# Redesigning a nanobody against a DUF1659 protein, one replacement at a time

Target, the DUF1659 domain-containing protein from Halalkalibacter oceani: MASKNPSTARLSLLLLEENEFGETSIRRSGYPVKIDAEVDALYDISIALSSLSSAPLVDIHLTEESSLA

Starting nanobody (VHH), 121 residues: QVQLQESGGGVVGPGGSLRLACAFSGRTDNLWIAAWFRQTPGEERDFVAAILWSSGYTSYGDFVEGRFTITRDNAKNTVNLQMNFLKPEDTADYYCAAKLADDNPRKAPYWGQGTQVTVSS

The target region in question centers on helical residues A41 to L52. Most of the side chains there are greasy (A41, L42, I45, I47, A48, L49, L52), with the acid D44 and the polar S51 among them. Around them lie strand residues R10, R27, Y31 and P32 and loop residues V33, K34 and A37. It is a largely hydrophobic surface with a few charges.

Every structure and every verdict on binding here is computed, and no experiment stands behind them. Numbering runs straight along each chain, not by an antibody scheme. The starting design is the first baseline, and its modelled placement on the target is too uncertain to say which residues touch.

## Y57->E/S59->T

What happens when two CDR2 residues change together, the aromatic Y57 to an acid and the small S59 to the slightly larger threonine? Neither old residue has a contact that can be trusted.

Result: there is no real change in predicted binding, and the baseline stays. The variant's placement is also uncertain, so the contacts offer no explanation.

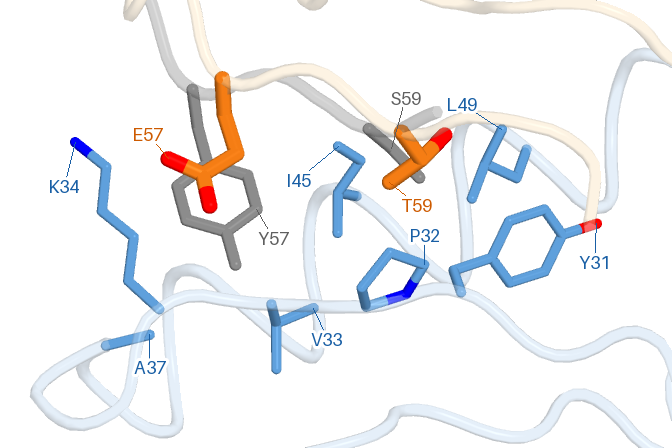
Close-up of Y57->E and S59->T near target residues Y31, P32, V33, K34, A37, I45 and L49, with the old side chains gray, the new ones orange and the target blue. Each close-up shows one of several predicted models, with close polar atoms joined by dashes; the description keeps to bonds found in a majority of the models.

## L52->R

Can CDR2 position 52 trade a greasy leucine for a long, positively charged arginine? The baseline gives no dependable contacts for L52.

Result: the variant is expected to be a weaker binder, so L52 stays. No reliable contacts appear for R52 either. One plausible reason is that a charged side chain suits a mostly greasy surface less well than leucine does.

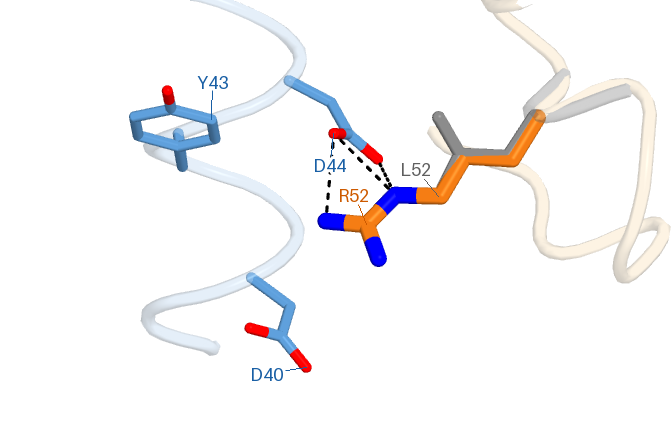
Close-up of L52->R near target residues D40, Y43 and D44, with the old binder laid onto the new pose.

## K107->R

Does it matter which positive side chain sits at CDR3 position 107? This replacement keeps the charge and alters the shape, and what K107 touches is unknown.

Result: predicted binding is essentially unchanged, and the baseline is kept. R107 makes no lasting contact with the target in the model, which fits a position with little influence.

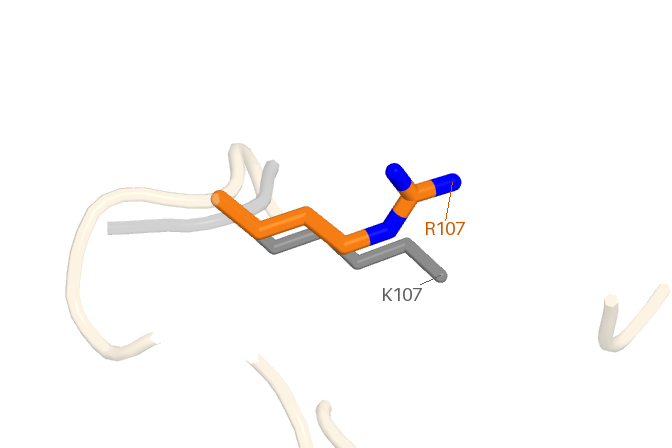
Close-up of K107->R, with no target residue close enough to be drawn.

## S54->R

What does a large positive side chain do at CDR2 position 54, in place of a small serine? S54 has no contact that can be read with confidence.

Result: the modelled interaction neither gains nor loses noticeably, and S54 remains. With no trustworthy placement for R54, the model doesn't show why.

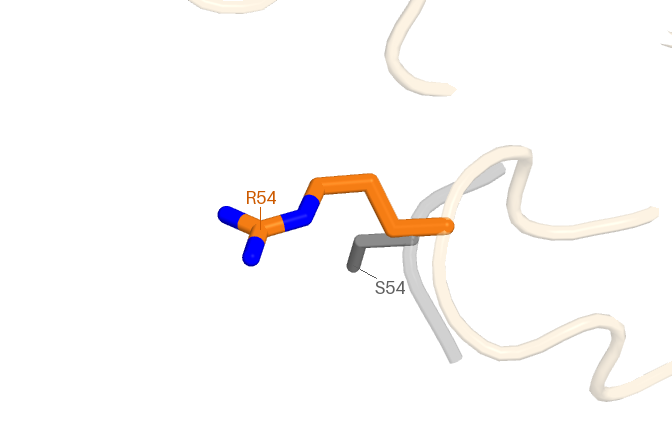
Close-up of S54->R, with no target residue close enough to be drawn.

## S59->F

S59 returns, this time alone and with a bulky aromatic replacement. Does phenylalanine find a use for the greasy surface? The old serine's contacts are still unresolved.

Result: this variant is predicted to bind about as well as the baseline, which carries on unchanged. F59 has no dependable contacts, so nothing suggests that the added bulk is put to use.

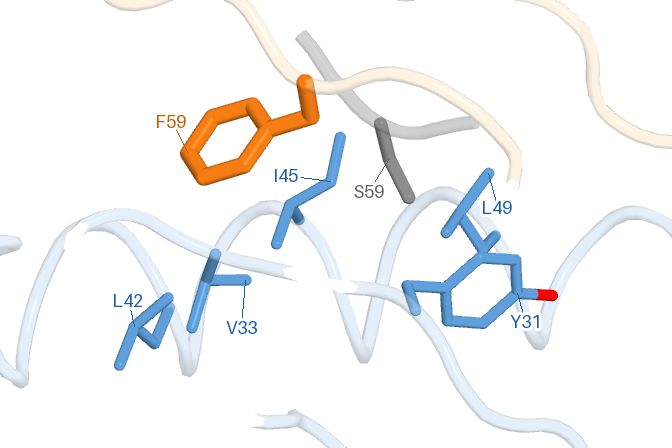
Close-up of S59->F near target residues Y31, V33, L42, I45 and L49.

## I33->E

How does CDR1 position 33 respond when greasy isoleucine becomes negatively charged glutamate? The baseline's uncertain placement leaves I33's partners unknown.

Result: the replacement is predicted to diminish binding, and I33 is retained. No clear contacts emerge for E33. A charge is costly to bury against greasy side chains, which may be the reason.

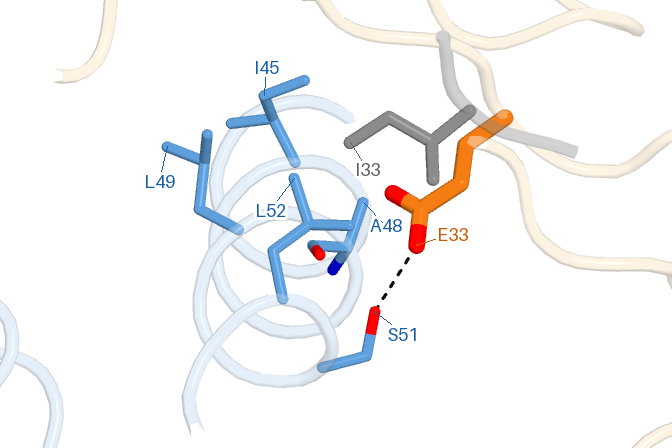
Close-up of I33->E near target residues I45, A48, L49, S51 and L52.

## Y57->L/A101->R/K107->R

What if CDR2 gains a leucine at position 57 while CDR3 gains arginines at 101 and 107? None of the three old residues has a reliable contact.

Result: the variant is predicted to boost binding, and all three replacements carry forward as the new baseline. L57 now lies against the target's K34, A37, A41, L42 and I45, and R101 forms a salt bridge with D44. R107 still has no lasting contact. Greasy contact and paired charges could both help, but this variant can't divide the credit.

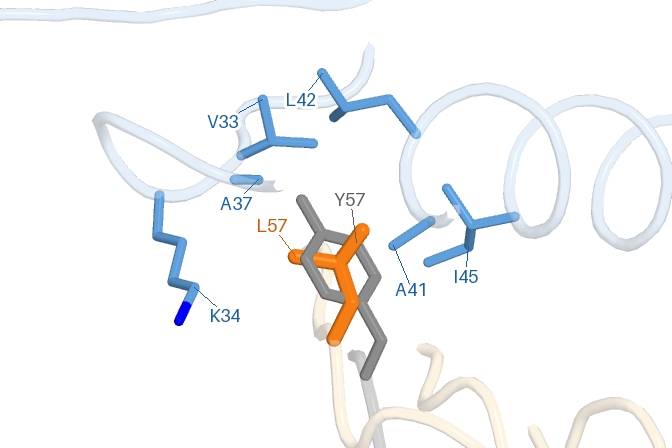
Close-up of Y57->L near target residues V33, K34, A37, A41, L42 and I45.

## I33->L

Leucine and isoleucine are the same size and equally greasy, but they branch differently. Does that matter at position 33, where I33 now nestles against the target's A48, L49 and L52?

Result: the modelled interaction gets stronger, and L33 joins the baseline. L33 touches the same three residues, while the binder's K99 newly reaches L52. Leucine's shape may simply suit this spot better, though the contacts hardly explain the gain.

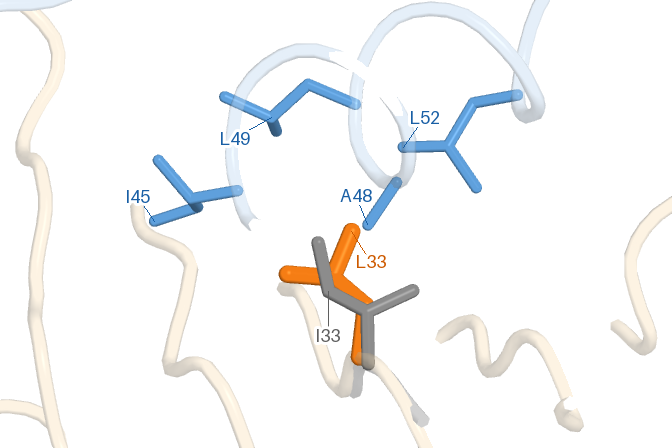
Close-up of I33->L near target residues I45, A48, L49 and L52.

## S54->R/R101->L/P109->L

Can the interface take a new arginine at 54, the loss of the one at 101, and a leucine at 109? In the baseline, S54 only grazes D44, R101 forms a salt bridge with it, and P109 rests on L52.

Result: the variant is expected to be a much weaker binder, and none of its replacements is kept. The model no longer places it reliably. Losing the charge pair with D44 may contribute, but the three effects can't be separated.

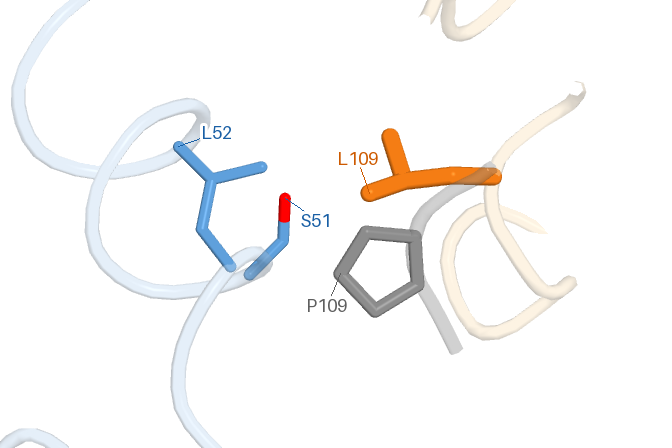
Close-up of P109->L near target residues S51 and L52.

## S55->N

What does a slightly larger polar side chain do at CDR2 position 55? S55 has only a light contact with the target's A41.

Result: predicted binding drops, and S55 stays. N55 keeps the same light contact, but its neighbor L52 loses its own hold on A41. The extra size may disturb that greasy contact.

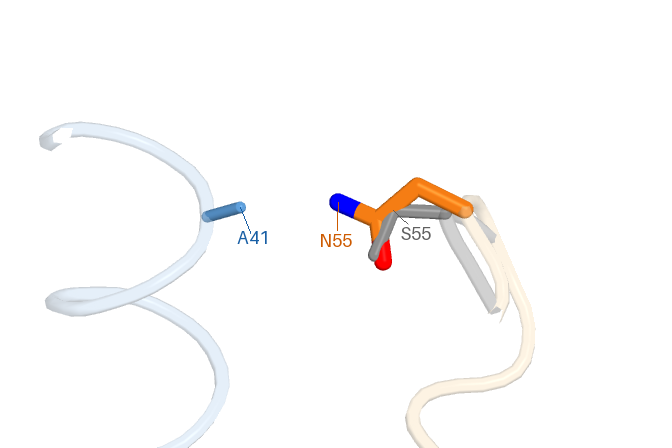
Close-up of S55->N near target residue A41.

## L33->R/P109->Q

Are two greasy contacts replaceable by polar side chains? L33 lies against A48, L49 and L52, and P109 also rests on L52.

Result: the modelled interaction gets much weaker, and both old residues remain. No dependable placement survives. The likely problem is a charge and a polar group facing greasy residues, though the pair doesn't show which matters more.

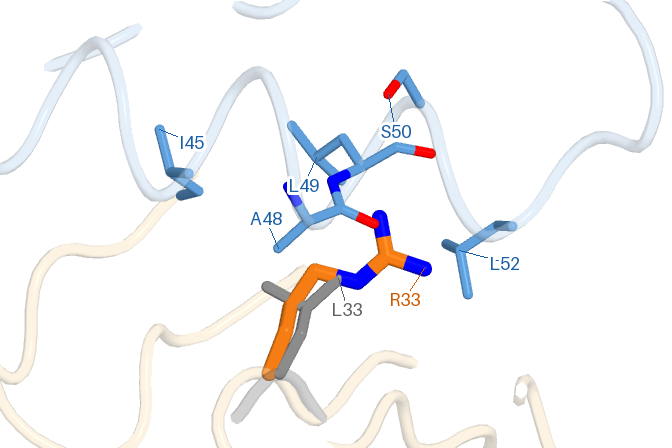
Close-up of L33->R near target residues I45, A48, L49, S50 and L52, with the variant laid onto the earlier design's pose.

## S59->R/K99->H/P109->S

What follows from a large charge at 59, histidine at 99 and serine at 109? S59 hydrogen-bonds to the backbone of the target's P32, K99 lies along S51 and L52, and P109 touches L52.

Result: this variant is predicted to diminish binding severely, so all three replacements are dropped. Its placement is unreliable. Arginine is far bulkier than serine and may not fit beside P32, but the blame can't be assigned.

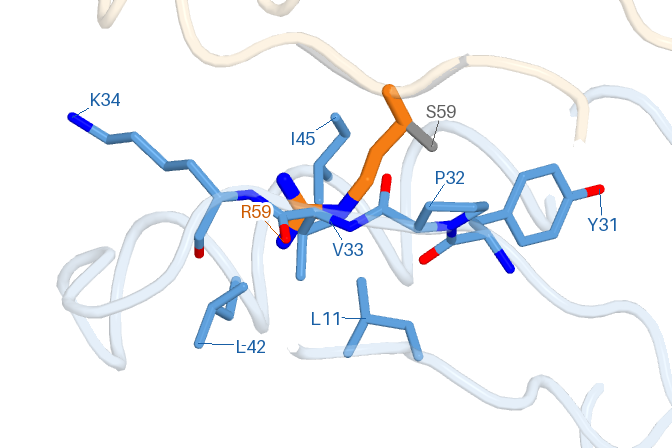
Close-up of S59->R near target residues L11, Y31, P32, V33, K34, L42 and I45, with the variant laid onto the earlier design's pose.

## R101->A

How much does the salt bridge between R101 and the target's D44 contribute? Alanine removes the charge and most of the side chain, and nothing else changes.

Result: the variant is expected to be a weaker binder, and R101 is kept. A101 has no lasting contact with the target. Losing an attraction between opposite charges is the simplest explanation.

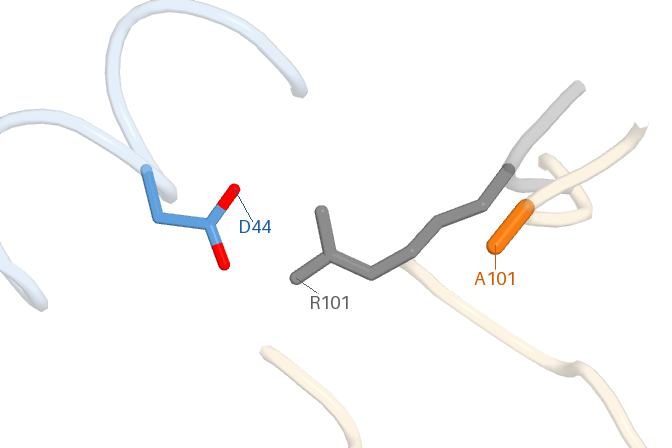
Close-up of R101->A near target residue D44.

## L57->I/P105->I

Is any greasy side chain good enough at 57, and can position 105 take one too? L57 covers K34, A37, A41, L42 and I45, while P105 just brushes S51.

Result: predicted binding falls sharply, and the baseline stands. The contacts of both residues become unreadable. Isoleucine is as greasy as leucine, so shape may matter at 57, but the change at 105 could be responsible instead.

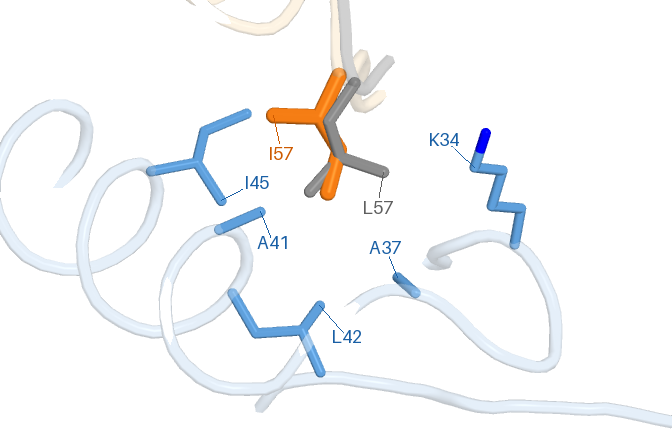
Close-up of L57->I near target residues K34, A37, A41, L42 and I45.

## K99->S

What if the long, charged K99 becomes a short serine? In the baseline, K99 lies along the target's S51 and L52.

Result: the modelled interaction gets stronger, and S99 enters the baseline. It hydrogen-bonds to S51, although the binder's L52 loses contact with A41. A small polar side chain may suit S51 better than a long charged one.

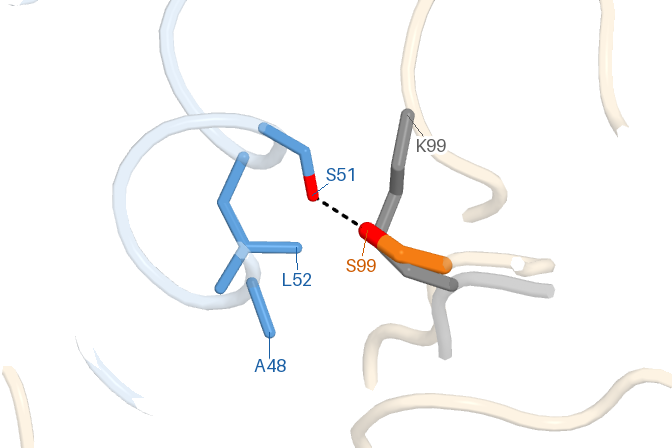
Close-up of K99->S near target residues A48, S51 and L52.

## D103->T/P109->A

Two CDR3 residues change here: D103, which has no lasting contact, and P109, which rests on the target's L52. What do threonine and alanine do in their places?

Result: the variant is predicted to boost binding by a wide margin, and both replacements become part of the baseline. A109 still touches L52, and T103 touches nothing lasting. Elsewhere, the binder's L52 regains A41, A97 meets the target's L52, and S99 gains a hydrogen bond to the backbone of A48. In exchange, W32 loses a hydrogen bond to D44 and L33 loses L52. Alanine's small, nonpolar side chain may let CDR3 settle more closely, but D103->T could share the credit.

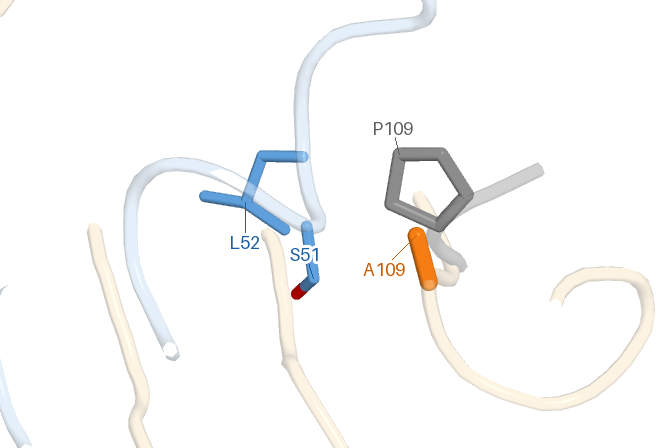
Close-up of P109->A near target residues S51 and L52.

## L57->R/S59->R/S99->Q

Can this interface accept two arginines in CDR2 and a longer polar side chain at 99? L57 covers K34, A37, A41, L42 and I45. S59 hydrogen-bonds to the backbone of P32, and S99 to S51 and the backbone of A48.

Result: the variant is expected to bind far more weakly, and the baseline is unchanged. No reliable contacts remain at the three positions. Two added positive charges near K34 may repel it, though the three replacements can't be told apart.

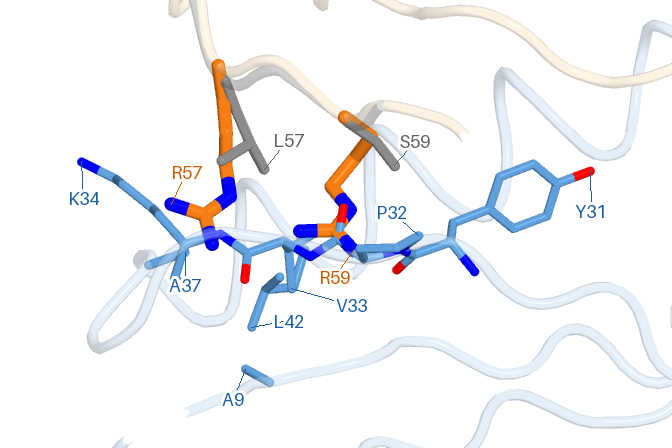
Close-up of S59->R and L57->R near target residues A9, Y31, P32, V33, K34, A37 and L42, with the variant laid onto the earlier design's pose.

## S54->R/D102->L

Do residues that touch nothing lasting still matter? Both S54 and D102 fit that description, and they become arginine and leucine.

Result: predicted binding is greatly diminished, and both replacements are rejected. The new residues make no lasting contact either. The losses lie elsewhere: L52 leaves A41, and S99 leaves A48, while W32 regains its hydrogen bond to D44. The contacts don't reveal how the replacements cause this.

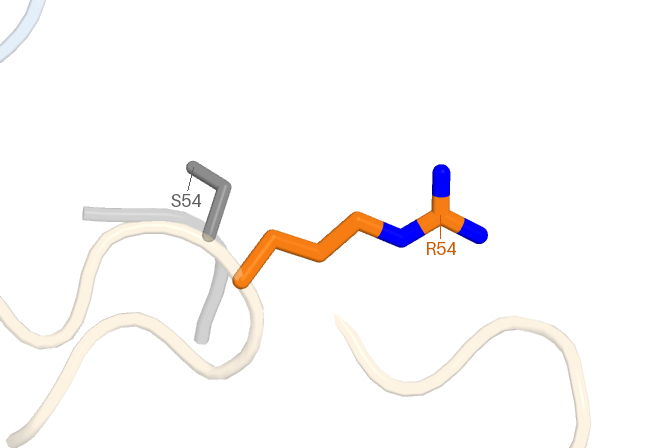
Close-up of S54->R, with no target residue close enough to be drawn.

## L52->Q/L57->W/S99->M

What if three contact residues change character at once? L52 lies against A41, D44 and I45, and L57 against K34, A37, A41, L42 and I45. S99 bonds to S51 and the backbone of A48.

Result: the modelled interaction becomes much weaker, and the baseline keeps all three old residues. Their contacts can no longer be read with confidence. Glutamine is more polar, while tryptophan and methionine are bulkier, so the fit probably suffers, but no single replacement can be blamed.

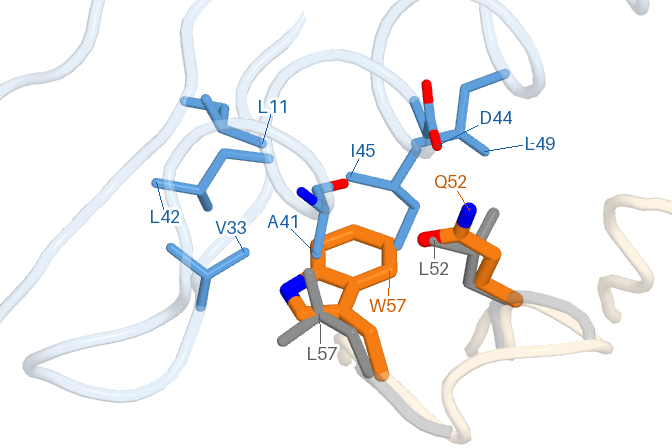
Close-up of L57->W and L52->Q near target residues L11, V33, A41, L42, D44, I45 and L49, with the variant laid onto the earlier design's pose.

## The best design

The best design is the D103->T/P109->A variant. Relative to the start it carries I33->L, Y57->L, K99->S, A101->R, D103->T, K107->R and P109->A. It is predicted to bind far better than the starting design, with a confident modelled interface.

Best design: QVQLQESGGGVVGPGGSLRLACAFSGRTDNLWLAAWFRQTPGEERDFVAAILWSSGLTSYGDFVEGRFTITRDNAKNTVNLQMNFLKPEDTADYYCAASLRDTNPRRAAYWGQGTQVTVSS

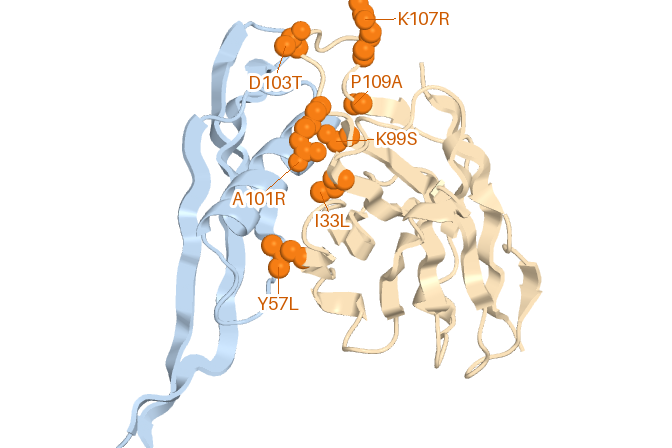
The whole complex, with the target pale blue, the binder pale orange and the side chains that differ from the start shown as orange spheres.

## What this target wants from a binder

The predictions favor a greasy core facing the helix. Binder positions 33, 52 and 57 carry much of it, and leucine is the best choice tried at each. Charge at 33 or 52 is disfavored when tested alone. At 57, isoleucine, arginine and tryptophan appear only in losing combinations, so the case against each is weaker.

Small side chains are favored around that core. Serine at 59 bonds to the backbone of P32; arginine there appears only in poor combinations, while phenylalanine made little difference in the starting design. Serine at 99 is a predicted improvement over lysine, and serine at 55 is preferred to asparagine. At 109, alanine looks best, though it arrived with D103->T, and leucine, glutamine and serine were never tried there alone.

Charge helps where it has a partner. R101 was worth keeping when it paired with D44, although that salt bridge is not among the main contacts of the best design. There, the binder's E44 pairs with the target's R27, and its D62 with R10. These two, along with W32 against D44, I47 and A48, were present in the starting sequence and never tested, so preserving them is a sensible precaution.

Finally, residues without contacts are not automatically free to change. S54->R was neutral alone in the starting design, yet with D102->L it accompanied a large predicted loss.